We began with an 81-residue minibinder that lay with its third helix across a mostly stranded face of the target, a YdhG-like domain-containing protein from Asanoa.

The target's sequence was: MRPVDTAVEPFLAAVADERRRADARALSALMAEVSGEPPALWAAGIVGFGTYHYRYESGREGDAPLVGFAPRKTQLVVYLVGGYEERYPQTLARLGPHKTGKGCLYLKRLADVDEGALRELIDRTVRVHRG

The binder started as: GPEFEYKELVKIAKKVIKENPGLKPEKDKDLVELFRLMMKEIRKIAKERGADAEYIKDAKYNLFYLLHVKYGLDNVEVLND

In silico complex, binder last:
Amino acid sequence: MRPVDTAVEPFLAAVADERRRADARALSALMAEVSGEPPALWAAGIVGFGTYHYRYESGREGDAPLVGFAPRKTQLVVYLVGGYEERYPQTLARLGPHKTGKGCLYLKRLADVDEGALRELIDRTVRVHRG
Amino acid sequence: GPEFEYKELVKIAKKVIKENPGLKPEKDKDLVELFRLMMKEIRKIAKERGADAEYIKDAKYNLFYLLHVKYGLDNVEVLND
């Protein structure tokens, strides 16, 4: 994947639910701060930060953001590719309400989670890809 | 909410692969076919739930990312379907 030409701010402004929109903006600021990268819009409605190159055993390769998120209709999806779901059980125990998946973390509201724990997960994911 | 989360998408993937034993998701054309078959199942379930177009778009985007992470799906043209 690669960033699309569409600007991020109109995408964020178009999030209809006020609380989801506020959370999306707060998460964007947090990820920009932790990664040191500006937000960019990627395919599938993903706000991504930075870029790394991947190569699968199948020979498929491409680019992906270091970290990212998507403000979906009923929840925030936080993209943390690199094994966060198995690597940081103590951080996840501190995080508050969430659901996990491979490379994705599901949150209802940023107000319900420990910002320090979330910041740690983002930072560690950035470091996985920067080496 | 009615969004398809990781666990539900994995269940759908297992069903589709079981029903289509010739699929090899490691192969490019089979990965695109897996996406399309899973979207067919997702649209069926979404219709049963009374979901709107935004729900189906979110589900499509969640599926794309699942297959991207799991198998390296990078053909963004499937999102136009």

Along that helix, the binder's D58 and N62 met target R72, its Y65 rested on target I46 and Y79, and its H68 lay against target M1 and Y54. The binder's N-terminal end reached the target around K99 and Y106, while its second helix met target R60. Every structure here was computed, and every verdict on binding came from a prediction about the interface, with nothing measured. A script made each variant from the best design so far, which I'll call the incumbent.

The first replacement was E54K, in the binder's third helix, where the glutamate had packed against target K73. Given this change, the variant was expected to fall short of the incumbent in binding. No reliable pose emerged, so I can only infer that a lysine was unwelcome beside another positive charge.

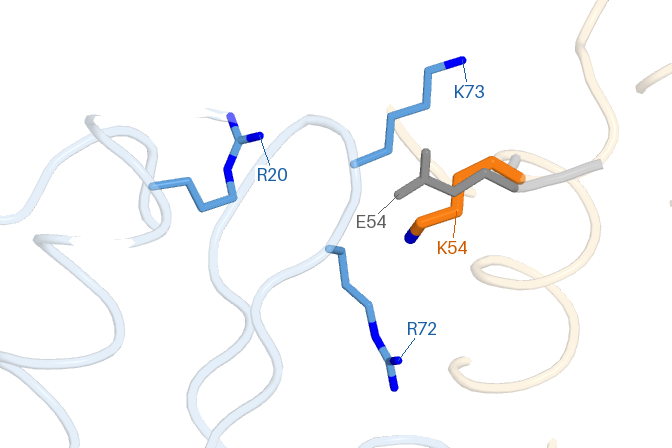
E54K near target R20, R72 and K73, with the old side chain gray, the new one orange and target residues blue. Only one of the repeated predictions is pictured each time, with dashes for its possible hydrogen bonds; the text follows the consensus of the predictions, so the two can differ.

Next came K29E, in the second helix, where the lysine had no consistent contact with the target. Taken alone, this variant was predicted to bind about as tightly as the incumbent. The glutamate found no partner either, which probably explains why reversing the charge mattered so little.

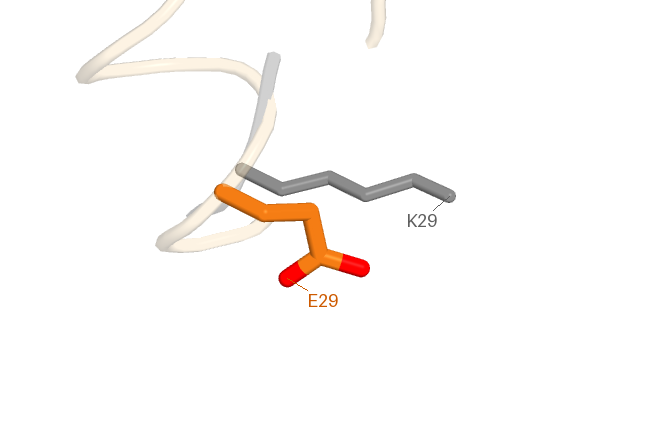
K29E, with no target residue near enough to be drawn.

Y6R replaced a first-helix tyrosine that lay against target G101 and K102 and made a backbone hydrogen bond with target Y106. Next to the incumbent, the variant bound far worse in the prediction, and it could not be placed with confidence. Presumably a flexible, positive side chain was a poor substitute for a flat ring beside that lysine.

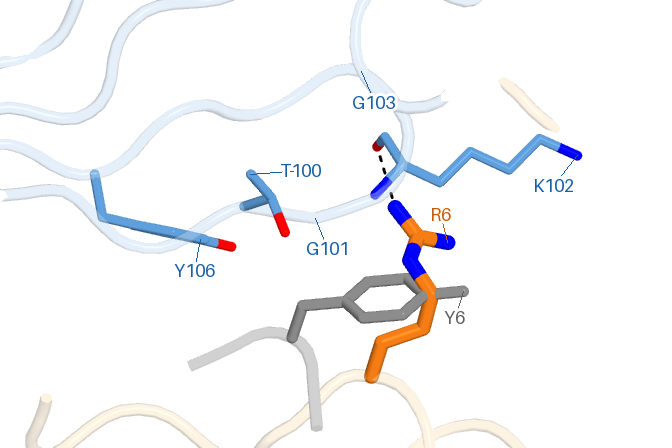
Y6R beside target G101, K102, G103 and Y106.

N62E changed a third-helix asparagine that had hydrogen-bonded to target R72. When it was applied, the modelled binding strengthened greatly, and this variant became the incumbent. The glutamate formed a salt bridge with R72, packed on target V77 and hydrogen-bonded to target Y79. Its charge and extra length probably let it engage the arginine and the tyrosine together.

Contacts shifted elsewhere too. Binder Y6 gained packing on target C104 and a hydrogen bond to the backbone of target K102, and binder E54 formed a salt bridge with target K73. Binder E5 lost its packing and its hydrogen bond to target Q75.

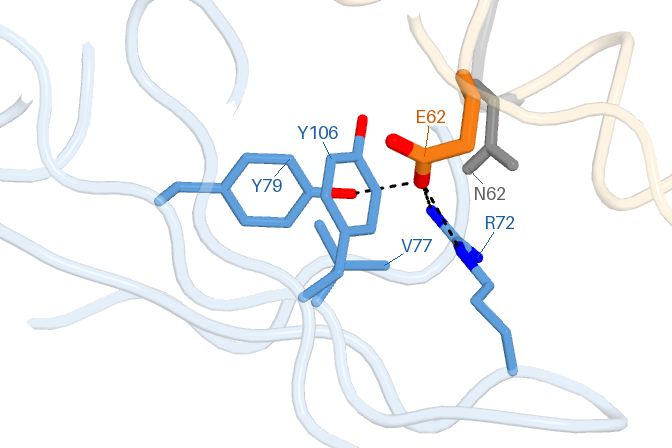
N62E among target R72, V77, Y79 and Y106.

With E62 in place, we came to E3F in the N-terminal loop, where the glutamate now had a salt bridge with target K108. The variant's predicted affinity stayed about level with the incumbent's, so E3 remained. The phenylalanine packed on target T74 instead, suggesting that the contacts were interchangeable or that neither contributed much.

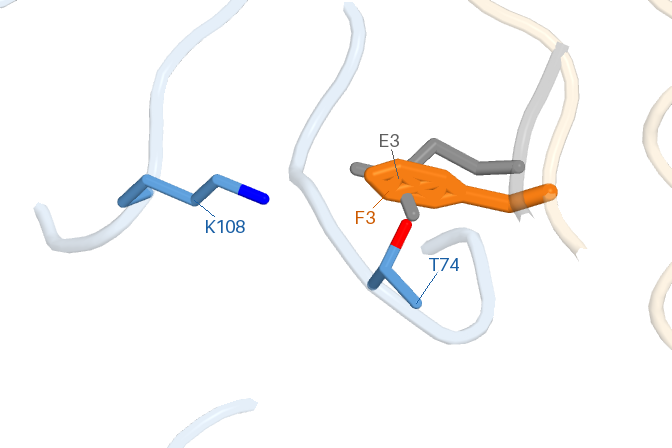
E3F with target T74 and K108.

In the same loop, E5Y replaced a glutamate that formed a salt bridge with target K99. Given this replacement, the variant was expected to fall far short of the incumbent. The tyrosine packed on target Q75, K99 and Y106, but the salt bridge was gone, and binder Y6 lost its hydrogen bond to the K102 backbone. Added packing apparently could not make up for those polar interactions.

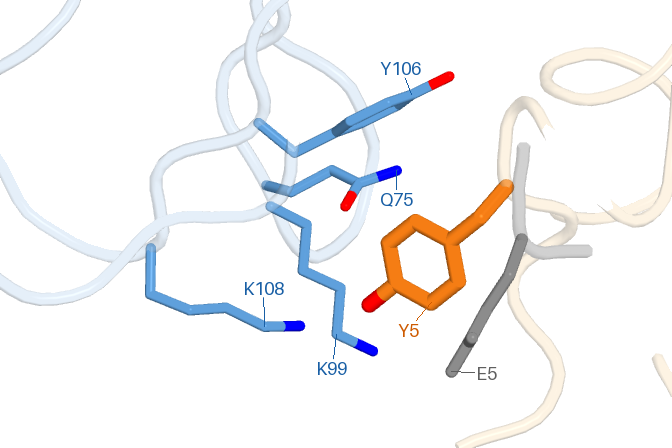
E5Y against target Q75, K99, Y106 and K108.

H68E changed a third-helix histidine that packed on target M1 and Y54, with a backbone hydrogen bond to target Y56. On its own, this replacement gave a variant predicted to bind much less tightly than the incumbent. The glutamate kept the backbone bond, still touched M1, and hydrogen-bonded to Y54 and the M1 backbone. But the ring's packing on Y54 vanished, as did binder F64's contact with M1. I would infer that this patch preferred a ring to a charge, even one that found hydrogen bonds.

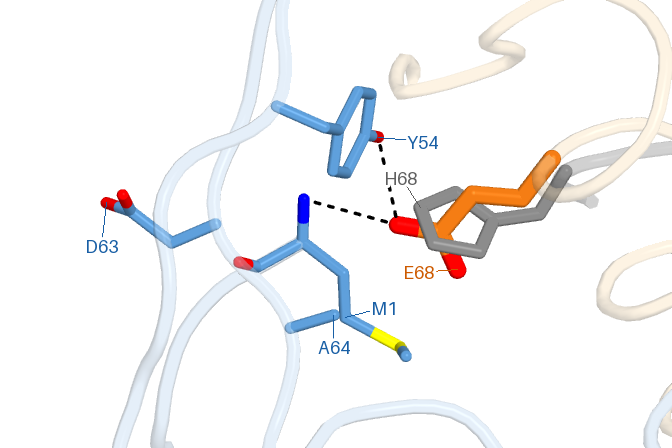
H68E near target M1, Y54, D63 and A64.

Y6I returned to the first-helix tyrosine, which by then packed on target G101, K102, C104 and Y106 and hydrogen-bonded to the K102 backbone. Next to the incumbent, its computed binding was far worse. The isoleucine touched only Y106. Being hydrophobic was evidently not enough: like arginine, it lacked the broad ring and hydroxyl that seemed to suit this site.

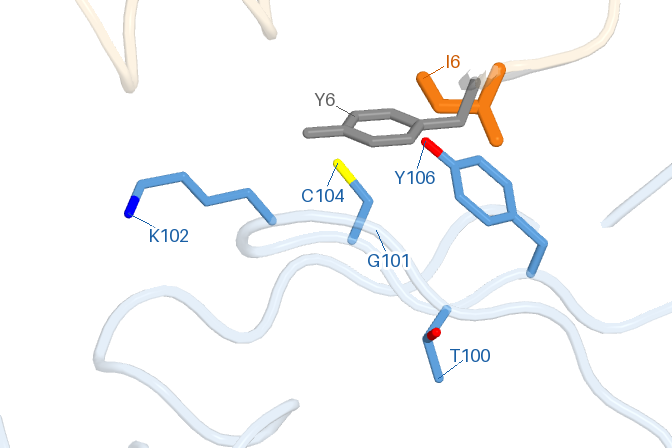
Y6I beside target G101, K102, C104 and Y106.

D58N removed the charge from a third-helix aspartate that packed on target R72 and hydrogen-bonded to the backbone of target K73. With it applied, the predicted binding weakened. The asparagine still lay on R72 but lost the hydrogen bond, and binder Y6 gave up some of its contacts. A carboxylate was probably a better acceptor than an amide in such positive surroundings.

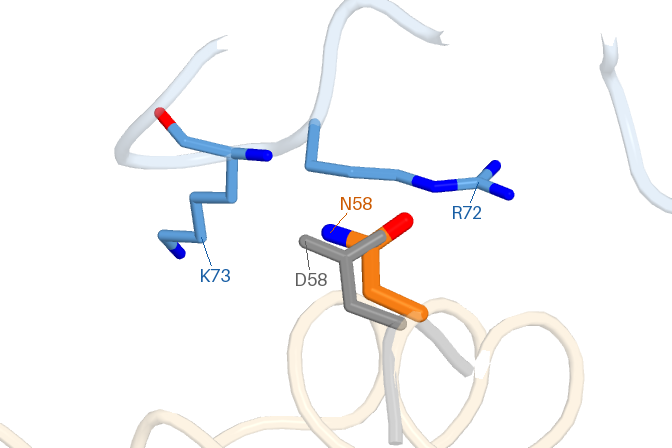
D58N with target R72 and K73.

About a turn along the helix, Y61K replaced a tyrosine resting on target A44 and R72. The variant's computed affinity stayed roughly level with the incumbent's, and the tyrosine was retained. The lysine packed on the same residues, although its charge came close to the arginine's. Perhaps its long aliphatic stem supplied enough of the packing to offset any repulsion.

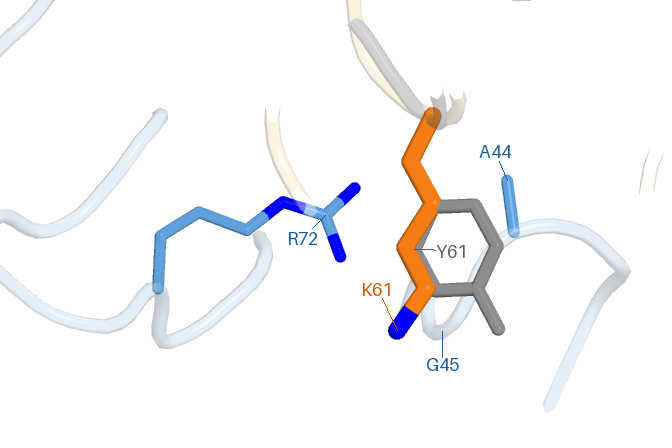
Y61K near target A44, G45 and R72.

E54L and G72E then came together. Binder E54 had packed on target K73 and formed a salt bridge with it, while binder G72, in a loop, only grazed target Y54, Y56 and R60. Given both replacements, the variant was expected to bind far more weakly than the incumbent. It had no dependable pose. Losing the salt bridge might have hurt, as might crowding a side chain into a glycine's place, but the pair could not be separated.

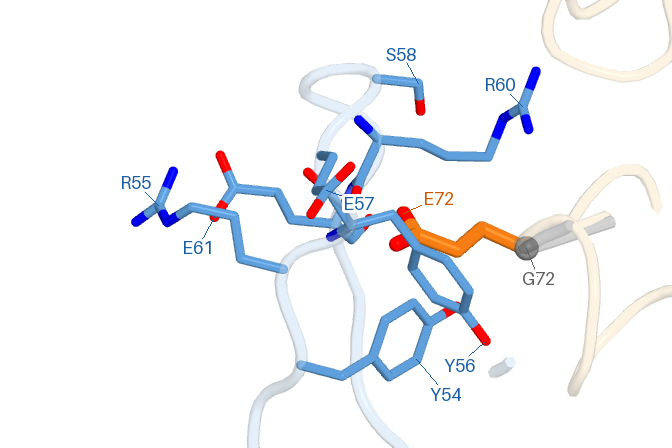
G72E near target Y54, Y56 and R60, with the variant laid onto the incumbent's pose.

E26D shortened a loop glutamate whose contact with target R60 was a backbone hydrogen bond. Taken alone, it was predicted to leave binding about as tight as the incumbent's, and it was not carried forward. The aspartate merely brushed target S58 and R60, so that hydrogen bond appeared dispensable.

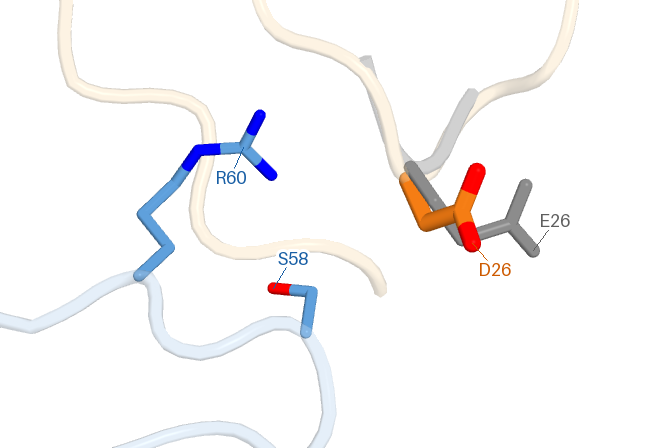
E26D beside target S58 and R60.

Another variant combined E26Q, at that same contact with target R60, and E54D, at the salt bridge with target K73. Next to the incumbent, it was computed to bind far worse. Yet both new residues kept their predecessors' contacts. Binder E3 lost its salt bridge with target K108 and binder Y6 its packing on target K102, while binder D52 gained a salt bridge with K73. These shifts did not clearly explain so large a drop.

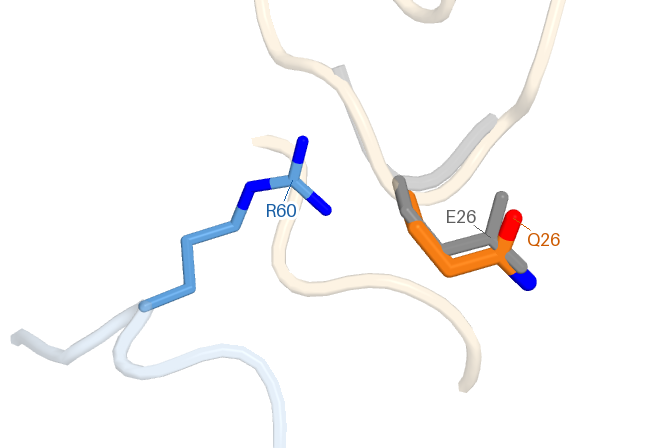
E26Q with target R60.

E5D and E62S were also paired. Binder E5 had formed the salt bridge with target K99, and binder E62 had engaged target R72, V77 and Y79. When both were applied, the modelled binding weakened sharply, and no trustworthy pose was found. Serine lacked the glutamate's charge and reach, and aspartate might have been too short for K99, though neither could be blamed individually.

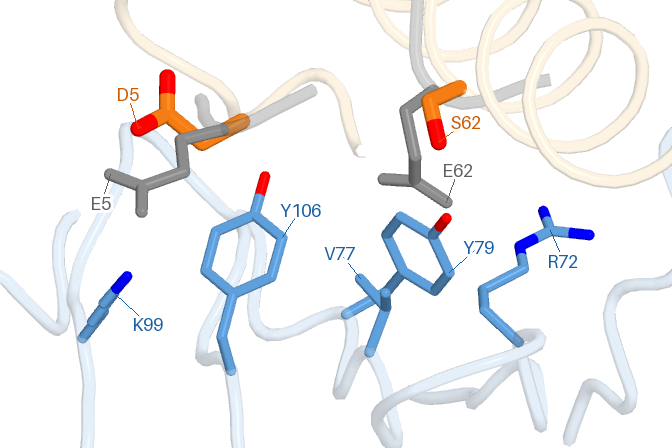
E62S and E5D with target R72, V77, Y79, K99 and Y106.

E54Y and Y55Q changed neighbours in the third helix: the glutamate paired with target K73, and a tyrosine packed on target K73 and T74. The variant's predicted affinity sank far below the incumbent's. The new tyrosine scarcely reached K73, and the glutamine made no lasting contact. Together they had largely let go of that lysine, which plausibly accounted for the loss.

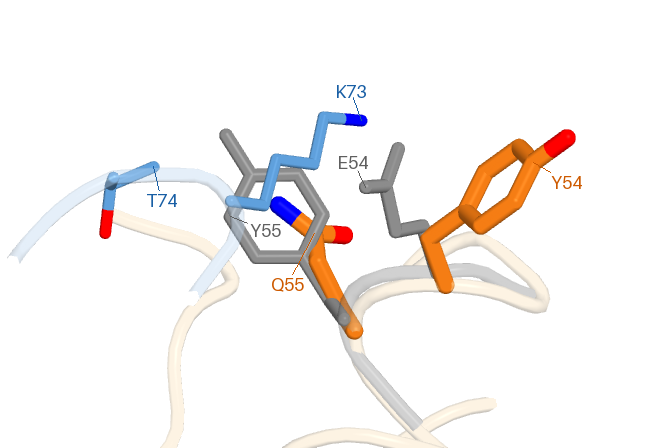
Y55Q and E54Y near target K73 and T74.

E54R changed that same glutamate, the salt-bridge partner of target K73, by itself. Given the arginine, the variant was expected to fall short of the incumbent. It still packed on K73, but now set one positive charge beside another. Repulsion was a likely reason, and would fit the earlier lysine as well.

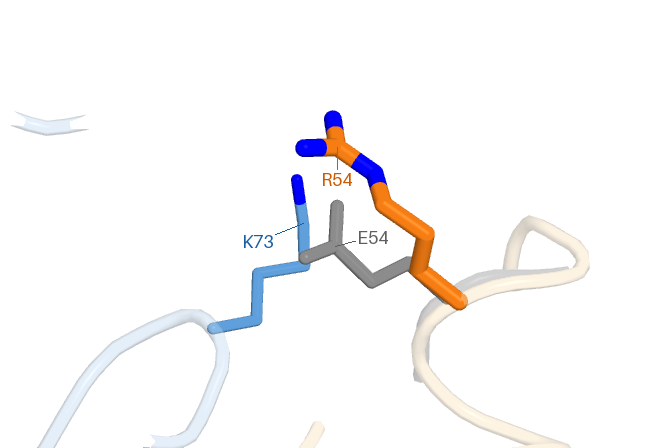
E54R beside target K73.

Y55D replaced the neighbouring tyrosine, which lay on target K73 and T74. Taken alone, this variant was predicted to bind more tightly than the incumbent, and it took over. The aspartate packed on K73 and formed a salt bridge with it, as binder D52 now did too, while binder E54 and E3 lost their salt bridges. Extra negative charge around K73 seemed to be worth more than the tyrosine's packing.

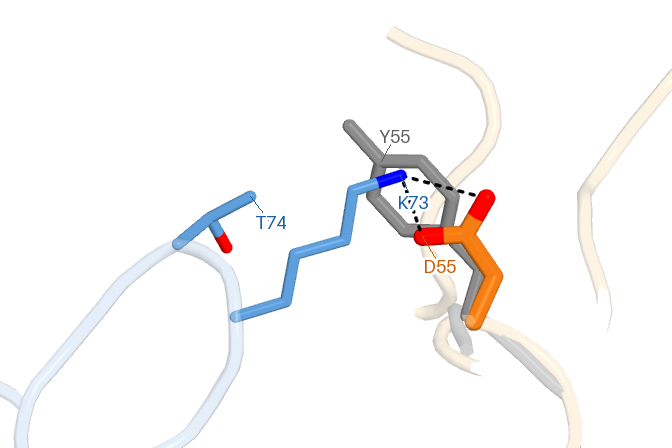
Y55D with target K73 and T74.

On that background came Y65W and H68F, both in the third helix. The tyrosine had rested on target I46 and Y79, and the histidine on target M1 and Y54. Next to the incumbent, the variant bound better in the prediction, and both replacements were kept.

The tryptophan preserved the tyrosine's packing, extended it to target V81 and hydrogen-bonded to the backbone of target G103. The phenylalanine kept the histidine's contacts, including the backbone bond to target Y56, and added target A64. Binder D74 also came to pack on and hydrogen-bond with target Y54. Larger or less polar rings probably covered these hydrophobic patches more fully, although neither replacement was tried alone.

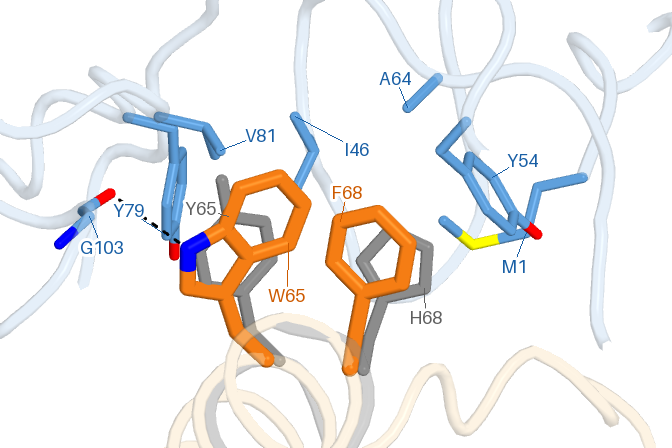
Y65W and H68F among target M1, I46, Y54, A64, Y79, V81 and G103.

That variant, carrying Y55D, N62E, Y65W and H68F, was the best of the run. It was predicted to bind far better than the starting design, and its interface was modelled with confidence.

Its sequence was: GPEFEYKELVKIAKKVIKENPGLKPEKDKDLVELFRLMMKEIRKIAKERGADAEDIKDAKYELFWLLFVKYGLDNVEVLND

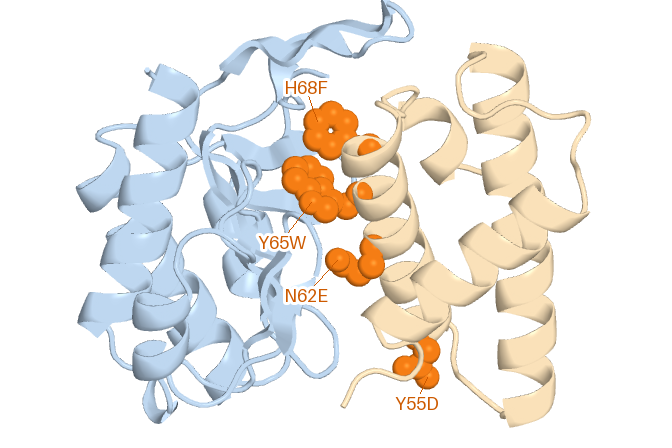
The whole final complex, with the target pale blue, the binder pale orange and the side chains that differ from the start as orange spheres.

So what did this target want from a binder? Above all, the predictions favored acidic side chains facing its positive residues: binder E62 reaching target R72 and Y79, binder E54, D55 and D58 around target R72 and K73, and binder E5 at target K99. They also favored aromatic rings, with tyrosine at binder position 6 against target G101, C104 and Y106. As a pair, they favored tryptophan at 65 over target I46, Y79 and V81 and phenylalanine at 68 against target M1 and Y54.

Binder positions 3, 26, 29 and 61 tolerated the single replacements tried there. What the predictions discouraged was a positive charge at 54, a neutral amide at 58, tyrosine in place of the acid at 5, glutamate at 68, and giving up the tyrosine at 6 for arginine or isoleucine.